Fitting a nanobody to a face of aromatic and small polar residues

A protein surface that mixes aromatic rings with small hydroxyl groups and amides poses an awkward chemical problem. A binder gains by shielding the rings from water, but it pays for every polar group that it buries without a partner. The target here, a small secreted protein from Sordariomycetes (possibly a single domain of it), offered such a surface across several strands and their neighbouring loops. The binder was a nanobody of 126 residues.

The target sequence: MKFTTSLFALAAATGAVAAPSTPLEAVSMMVATPMWTIESMQRTCDKPDTTCTWNFKINTGSGAATACKYVVKASKNASQANGGPVKCGTFTVTSGWSGQFGPDNGFTTLSVVSNKKQIVYPSYTDKQVSGGKVVKPDQKYAPASLP

The starting nanobody: EVQLVESGGGVVQPGGSLRLSCAASGFFSDDYVNYWYRQAAGIERELIASILPGGLKQYVDSVKGRFTISRDNSENTMYLQMNSLRAEDTGLYYCARLYQEDIFAPPRNPRKGAYWGQGTLVTVSS

Computed backbone of the complex, before any changes:
Amino acid sequence: MKFTTSLFALAAATGAVAAPSTPLEAVSMMVATPMWTIESMQRTCDKPDTTCTWNFKINTGSGAATACKYVVKASKNASQANGGPVKCGTFTVTSGWSGQFGPDNGFTTLSVVSNKKQIVYPSYTDKQVSGGKVVKPDQKYAPASLP
Amino acid sequence: EVQLVESGGGVVQPGGSLRLSCAASGFFSDDYVNYWYRQAAGIERELIASILPGGLKQYVDSVKGRFTISRDNSENTMYLQMNSLRAEDTGLYYCARLYQEDIFAPPRNPRKGAYWGQGTLVTVSS
């Protein structure tokens, strides 16, 4: 499994905490799983539903969060349209809407891909984002590696 | 090779409960999409539930409130808790996991690029 060497980078990143014997030494050997947070997700659609804007921040836990204004346009029903790709800083964002569970159970899945080939798939129901409300609490995702 | 194995099917009376399991061999990250499908005799396979990478759960209306999908990534296993079972829930239940390319439009039937189990039979009868 060639993925074991990439996990050693996580152990190095936790070198401040990361051994045996005493509580401090034991703490210094712990490795935290990095989580991405999609902060303050809000979708705002115009009245005719021809433009929906998704505003959010991408927080990988390393450095400042990246602000993203992600716009989906369609001749009609933009709230149910697929979108992207769009660049948000070093990230690439795409999205797809699904009605596969019926019209009252619609949802959008985004893909958020870093320039280091890590990806998360944030997902929001139509009900969560309806009326332009900010999604609370912020949603967290464990990133996967792309090949 | 990755394989999915369903278990937990059986015969149950109306109003009863069953818990289905879907164990995967091989490695999956927790960002794959996990699905349950069912197929009654002579009917097209029906998507009934999904759990998305962030934990979002979706159900068709016919099972909503009665079925709960979940996963345990530490055991590489997905579950379907089925309560208040009805005769029309009788059928062969399949789990599936999709590559990232299919996350937006999951297939209704087995195809290349998705992982499917062989199914577990649920029979609801008096």
């Amino acid at each position: 499994m060639k993925f074991t060497t990439s996990l050693f980078a996580l152990a190095a990143a936790t070198g401040a905490v990361a051994a045996p014997s005493t509580p401090l030494e034991a703490v210094s050997m712990m490795v935290a799983t990095p989580m991405w947070t999609i902060e303050s997700m809000q979708r705002t659609c115009d009245k005719p539903d021809t433009t929906c804007t998704w505003n959010f921040k991408i927080n990988t836990g390393s450095g400042a969060a990246t602000a993203c204004k992600y716009v989906v346009k369609a001749s009609k029903n933009a709230s149910q349209a697929n979108g992207g790709p769009v660049k948000c800083g070093t990230f690439t964002v795409t999205s797809g809407w699904s009605g596969q569970f019926g019209p009252d159970n619609g949802f959008t899945t985004l893909s958020v891909v870093s320039n280091k080939k890590q990806i998360v798939y944030p997902s929001y129901t139509d009900k969560q984002v309806s009326g332009g409300k900010v999604v609370k609490p912020d949603q967290k995702y464990a990133p996967a590696s792309l090949p | 090779e990755v394989q999915l194995v369903e278990s937990g099917g059986g015969v149950v009376q109306p109003g009863g409960s069953l818990r289905l399991s879907c164990a995967a061999s091989g490695f999956f990250s927790d960002d794959y999409v996990n699905y349950w499908y069912r197929q009654a005799a002579g009917i097209e396979r029906e998507l009934i539930a999904s759990i998305l990478p962030g934990g979002l759960k979706q159900y068709v209306d016919s099972v909503k409130g009665r079925f709960t999908i979940s996963r345990d990534n530490s055991e590489n296993t997905m579950y379907l808790q089925m309560n208040s079972l009805r005769a029309e829930d009788t059928g062969l239940y399949y789990c599936a996991r999709l590559y990232q390319e299919d996350i937006f439009a999951p297939p209704r039937n087995p195809r290349k690029g998705a992982y499917w189990g062989q199914g577990t039979l649920v029979t609801v009868s008096s």

Residues are numbered sequentially along each chain, not by an antibody scheme. Every structure was computed, and each change in binding reflects how a prediction rated that variant's interface, with nothing measured.

In the starting model, binder residues Leu47, Ser50, Gln58 and Val60 gathered around target Phe101, while Leu52, Leu56 and Gln58 of CDR2 met target Phe107. Framework residues Asp61 and Lys64 hydrogen bonded to target Asn105. From CDR3, Ile103 reached target Thr109 and Tyr121, and Phe104 lay over target Ser95 and Gly96. Each round modified the parent sequence, meaning the best design up to that point, and was judged against it.

The first round put aspartate in place of Ser29 and phenylalanine in place of Tyr35, both in CDR1. The serine had grazed target Ala144, and the tyrosine had grazed target Gln100. Predicted binding was about the same, so the parent sequence stayed. Neither new residue held a steady contact, although the pose shifted and the backbone of binder Tyr59 gained a hydrogen bond to target Asn105. The two marginal contacts had probably contributed little.

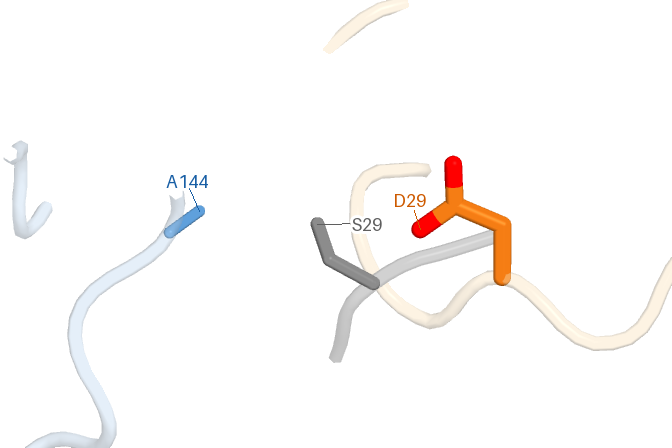
Aspartate in place of Ser29 is shown near target Ala144, with the old side chain gray, the new one orange and the target blue. In every panel, a dashed line is a polar contact in that particular model; the discussion ignores those that don't recur across predictions.

The second round tried methionine in place of Leu52, the CDR2 residue resting against target Phe107 and Ser123. The variant was expected to bind about as well as the parent sequence and was set aside. Methionine kept both contacts and added target Thr109, while binder Phe104 lost its contact with target Gly96. One flexible, nonpolar side chain could apparently stand in for another here.

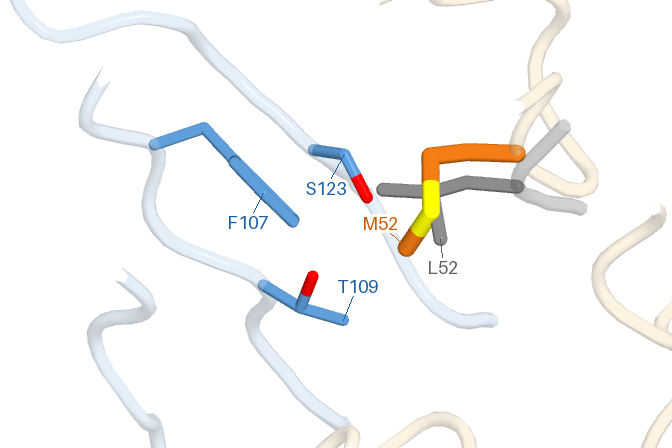
Methionine in place of Leu52 is shown with target Phe107, Thr109 and Ser123.

In the third round, isoleucine went in place of Asp31, a CDR1 residue that only brushed target Tyr121. Predicted binding hardly moved, and the parent sequence was retained. In a shifted pose the isoleucine settled against that tyrosine, so a fuller nonpolar contact was not in itself enough to improve the design.

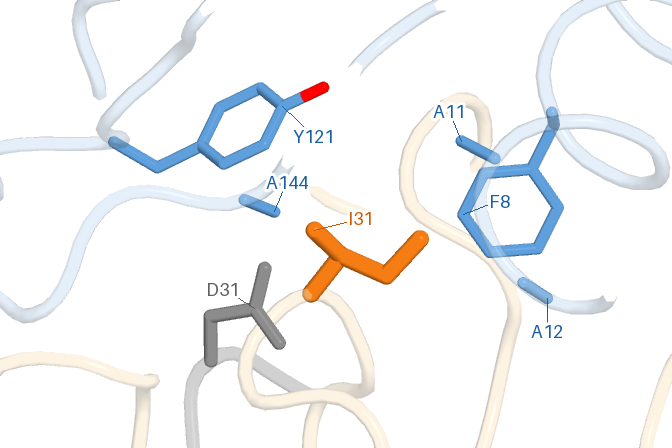
Isoleucine in place of Asp31 is shown with target Phe8, Ala11, Ala12, Tyr121 and Ala144, the old binder overlaid on the new pose.

The fourth round placed lysine in place of Leu52, again at the contact with target Phe107 and Ser123. This was a far poorer predicted binder and was dropped. The complex could not be modelled with confidence, leaving no new contacts to interpret. Since the similarly long methionine had been tolerated, the likely cause was the charge, which is costly to remove from water.

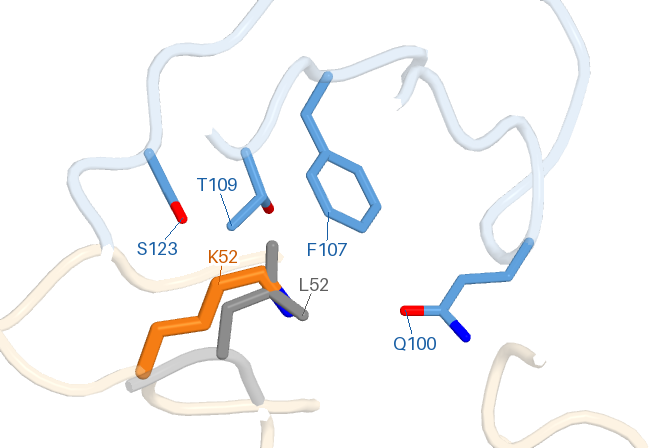
Lysine in place of Leu52 is shown with target Gln100, Phe107, Thr109 and Ser123.

The fifth round introduced leucine in place of Gln58 in CDR2. The glutamine had lain against target Phe101 and Phe107 and hydrogen bonded to the backbone of target Asn105. The variant was expected to be a stronger binder and became the parent sequence. Leucine kept both ring contacts and gave up the hydrogen bond. As the pose adjusted, the backbone of binder Tyr59 bonded to target Asn105, and binder Pro53 left target Tyr121. A hydrocarbon side chain probably suited the two phenyl rings better than an amide did.

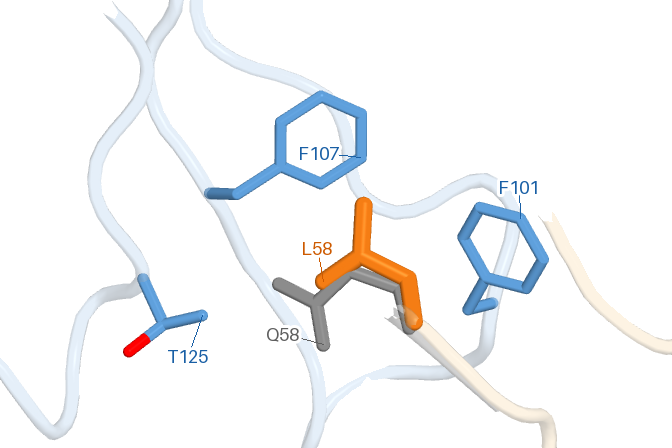
Leucine in place of Gln58 is shown with target Phe101, Phe107 and Thr125, the old binder overlaid on the new pose.

The sixth round tested threonine in place of Asp30, a CDR1 residue in contact with target Ala142. The result was a comparable predicted binder, and the substitution was not kept. Threonine made no lasting contact with the target, which suggested that the contact with Ala142 was dispensable.

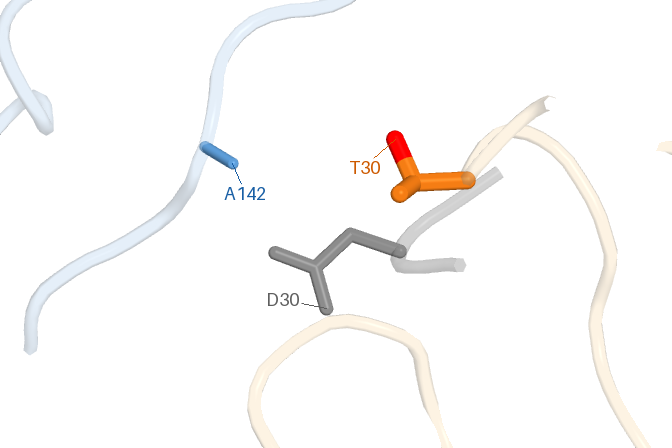
Threonine in place of Asp30 is shown with target Ala142.

The seventh round put threonine in place of Phe28, a CDR1 residue with no consistent contact with the target. A better predicted binder resulted, and the parent sequence now carried Thr28 along with Leu58. The threonine had no consistent contact either, so the contacts did not explain the gain. The pose did shift, and an indirect effect through the shape of the loop was possible.

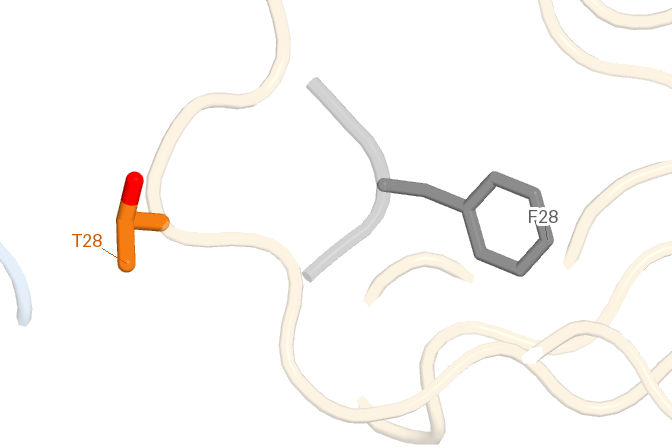
Threonine in place of Phe28 is shown with the old binder overlaid on the new pose and no target residue near enough to draw.

The eighth round combined two CDR2 substitutions, asparagine in place of Ser50 and tyrosine in place of Leu58. Both old residues had touched target Phe101, and the leucine also touched target Phe107. The pair was expected to make a much weaker binder and was discarded. No reliable pose emerged. Enlarging two side chains beside the same ring may have crowded it, but neither substitution could be blamed individually.

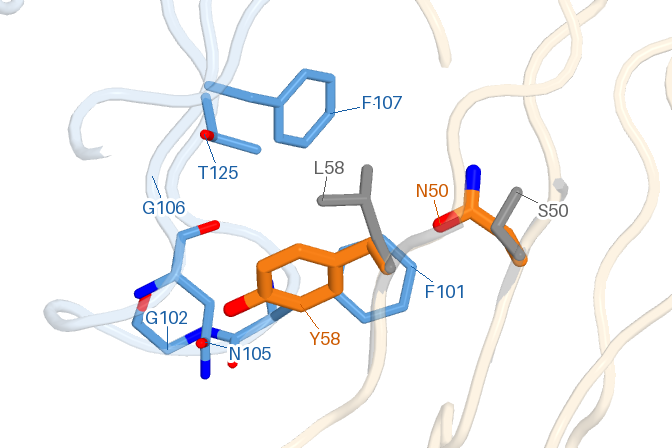
Asparagine in place of Ser50 and tyrosine in place of Leu58 are overlaid on the earlier pose, near target Phe101, Asn105, Phe107 and Thr125.

In the ninth round, glutamate went in place of Leu58, against target Phe101 and Phe107. It gave a far poorer predicted binder, and leucine stayed. Glutamate still touched both rings and also reached target Asn105, while binder Leu56 gained a contact with target Phe107. The added contacts probably could not repay the cost of holding a carboxylate against nonpolar rings. The order of preference, leucine over glutamine over glutamate, fitted that reading.

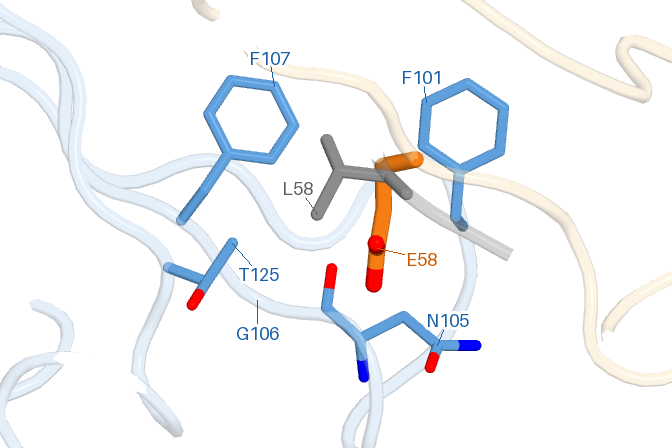
Glutamate in place of Leu58 is shown with target Phe101, Asn105, Gly106, Phe107 and Thr125.

The tenth round tried phenylalanine in place of Leu52, which in the current parent sequence leaned on target Phe107. This variant was expected to be a weaker binder and was not adopted. The new ring touched target Phe107 and Ser123. Elsewhere, binder Glu101 closed on target Tyr121, and binder Leu56 lost a contact with target Tyr124. Taken with methionine and lysine, the result suggested that the position needed a nonpolar side chain but accommodated a rigid ring less well than an aliphatic chain.

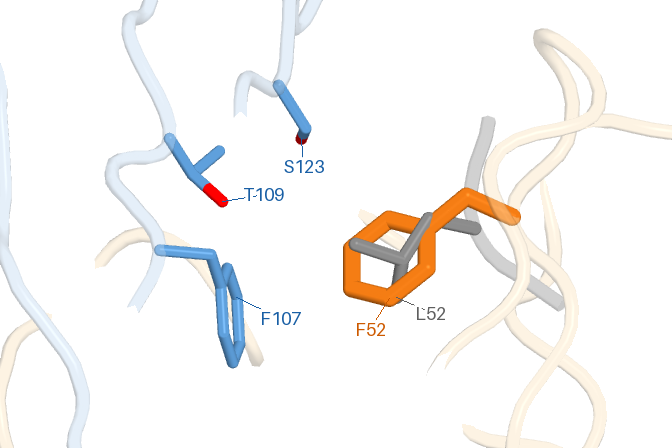
Phenylalanine in place of Leu52 is shown with target Phe107, Thr109 and Ser123.

The eleventh round introduced threonine in place of Ser50, beside target Phe101. The outcome was a poorer predicted binder, so serine remained. Threonine still met the ring, but in the shifted pose binder Leu52 gained target Ser123 and binder Leu56 lost target Tyr124. There may have been too little room for even one extra methyl group.

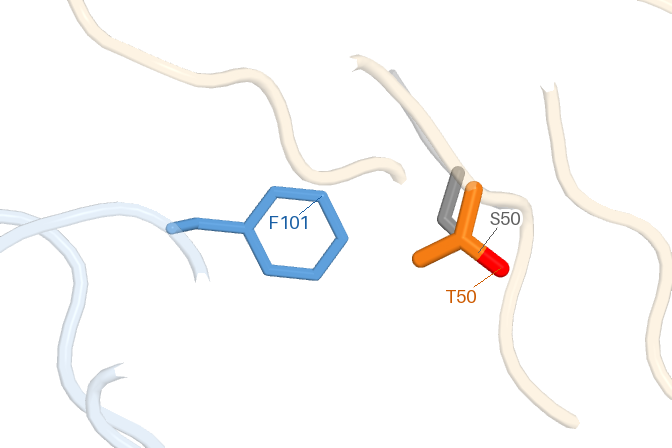
Threonine in place of Ser50 is shown with target Phe101.

The twelfth round put glycine in place of Tyr59, a CDR2 residue that hydrogen bonded to target Asn105 through its backbone. A weaker binder was predicted, and the tyrosine was kept. The hydrogen bond survived with glycine, so the contacts did not account for the loss. Glycine allows a backbone much more freedom, and it may have loosened the segment that presents binder Leu58 and Val60.

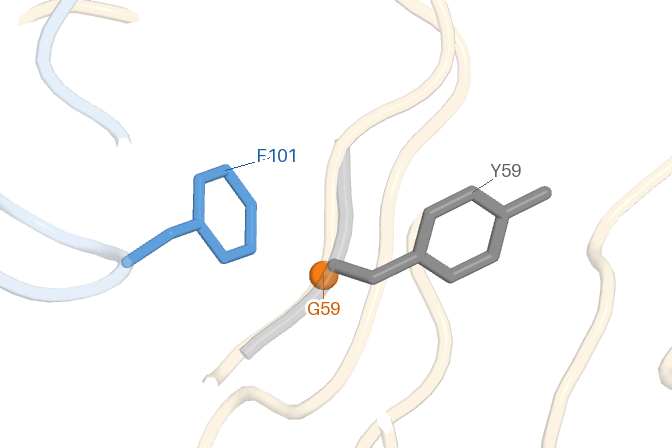
Glycine in place of Tyr59 is shown with target Phe101.

The thirteenth round tested aspartate in place of Glu101 in the binder's CDR3, where the glutamate lightly touched target Tyr121. The variant was a poorer predicted binder and was left behind. The shorter side chain had no stable contact, binder Leu56 lost target Tyr124, and binder Ile103 lost target Thr109. Because the charge was unchanged, reach or loop conformation was the likelier cause.

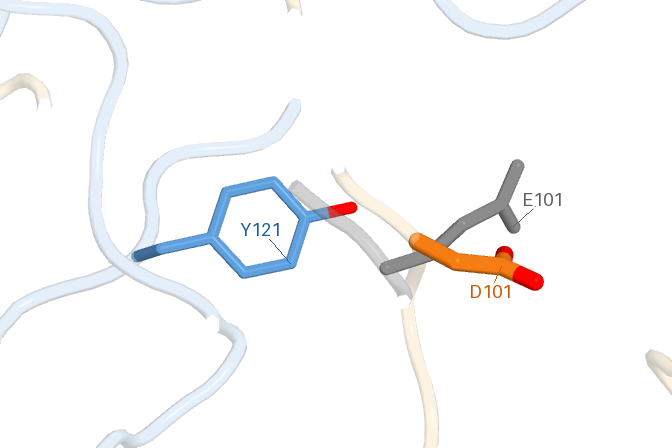
Aspartate in place of Glu101 is shown with target Tyr121, the old binder overlaid on the new pose.

The fourteenth round paired glutamine in place of Leu52 with valine in place of Phe104. The leucine had rested on target Phe107, and the CDR3 phenylalanine on target Gly96 and Thr109. Together they were expected to give a weaker binder, and neither was carried forward. Glutamine left Phe107, hydrogen bonded to target Thr109 and touched target Ser123, while valine met target Ser95, Gly96, Thr109 and Ser111. CDR1 gained contacts with target Ala142, Ala144 and Ser145, but binder Tyr59 lost its bond to target Asn105 and binder Leu56 lost target Tyr124. Losing nonpolar cover on Phe107 may have outweighed the new contacts, although the two substitutions were not tested separately.

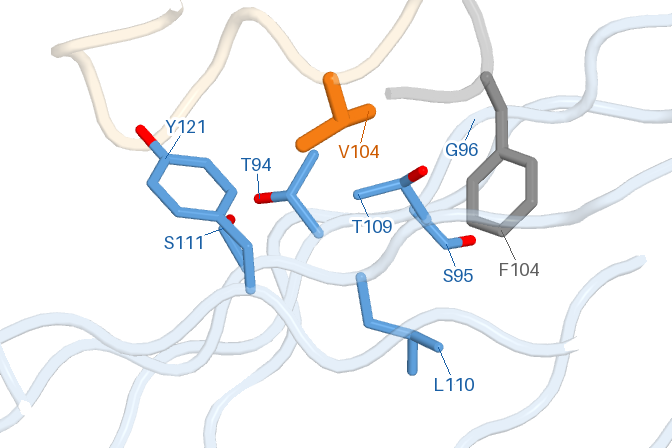
Valine in place of Phe104 is shown with target Ser95, Gly96, Thr109, Ser111 and their neighbours, the old binder overlaid on the new pose.

The fifteenth round put leucine in place of both Ile103 and Phe104 in CDR3. The isoleucine had touched target Thr109 and made a backbone hydrogen bond to target Gln100, and the phenylalanine had covered target Gly96 and Thr109. This was a better predicted binder, and it became the parent sequence. Leu103 lay against target Phe107 and Thr109, and Leu104 spread across target Ser95, Thr109, Leu110 and Ser111. Binder Glu101 also moved against target Tyr121, while binder Leu56 lost target Tyr124, a contact that was evidently not essential. The leucines probably fitted the strand surface more closely, though the credit belonged to the pair.

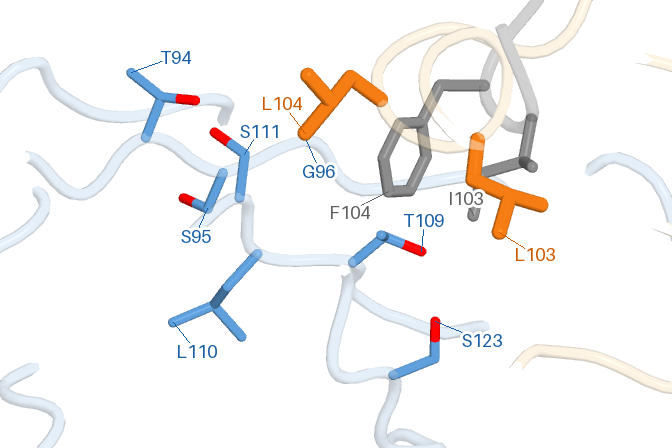
Leucines in place of Ile103 and Phe104 are shown with target Ser95, Thr109, Leu110, Ser111 and their neighbours, the old binder overlaid on the new pose.

That variant was the best design overall, carrying Thr28, Leu58, Leu103 and Leu104. It was expected to be a far stronger binder than the starting nanobody, and its interface was modelled with confidence.

The final sequence: EVQLVESGGGVVQPGGSLRLSCAASGFTSDDYVNYWYRQAAGIERELIASILPGGLKLYVDSVKGRFTISRDNSENTMYLQMNSLRAEDTGLYYCARLYQEDLLAPPRNPRKGAYWGQGTLVTVSS

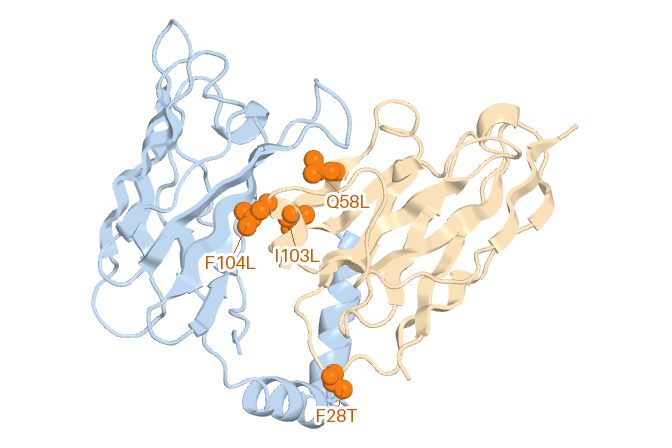
The whole final complex is shown with the target pale blue, the binder pale orange and the side chains that differ from the start as orange spheres.

The predictions favored a binder that covered target Phe101 and Phe107 with aliphatic side chains of moderate size. On the binder, that meant leucine at 58, leucine or methionine at 52 and a small serine at 50, with Leu47 and Val60 completing the surround of Phe101. Polar contacts went to target Asn105, from binder Asp61, Lys64 and the backbone of Tyr59. In CDR3, the predictions preferred the leucine pair at 103 and 104 over the strands around target Thr109, and glutamate at 101 beside target Tyr121. CDR1 contacts seemed to matter little, although threonine was preferred to phenylalanine at 28. The changes they disfavored most were lysine at 52, glutamate at 58 and the joint enlargement of 50 and 58, followed by a ring at 52, threonine at 50, glycine at 59, a shorter acid at 101 and the pairing of Gln52 with Val104. Above all, they favored keeping charge and excess bulk away from the target's two phenyl rings.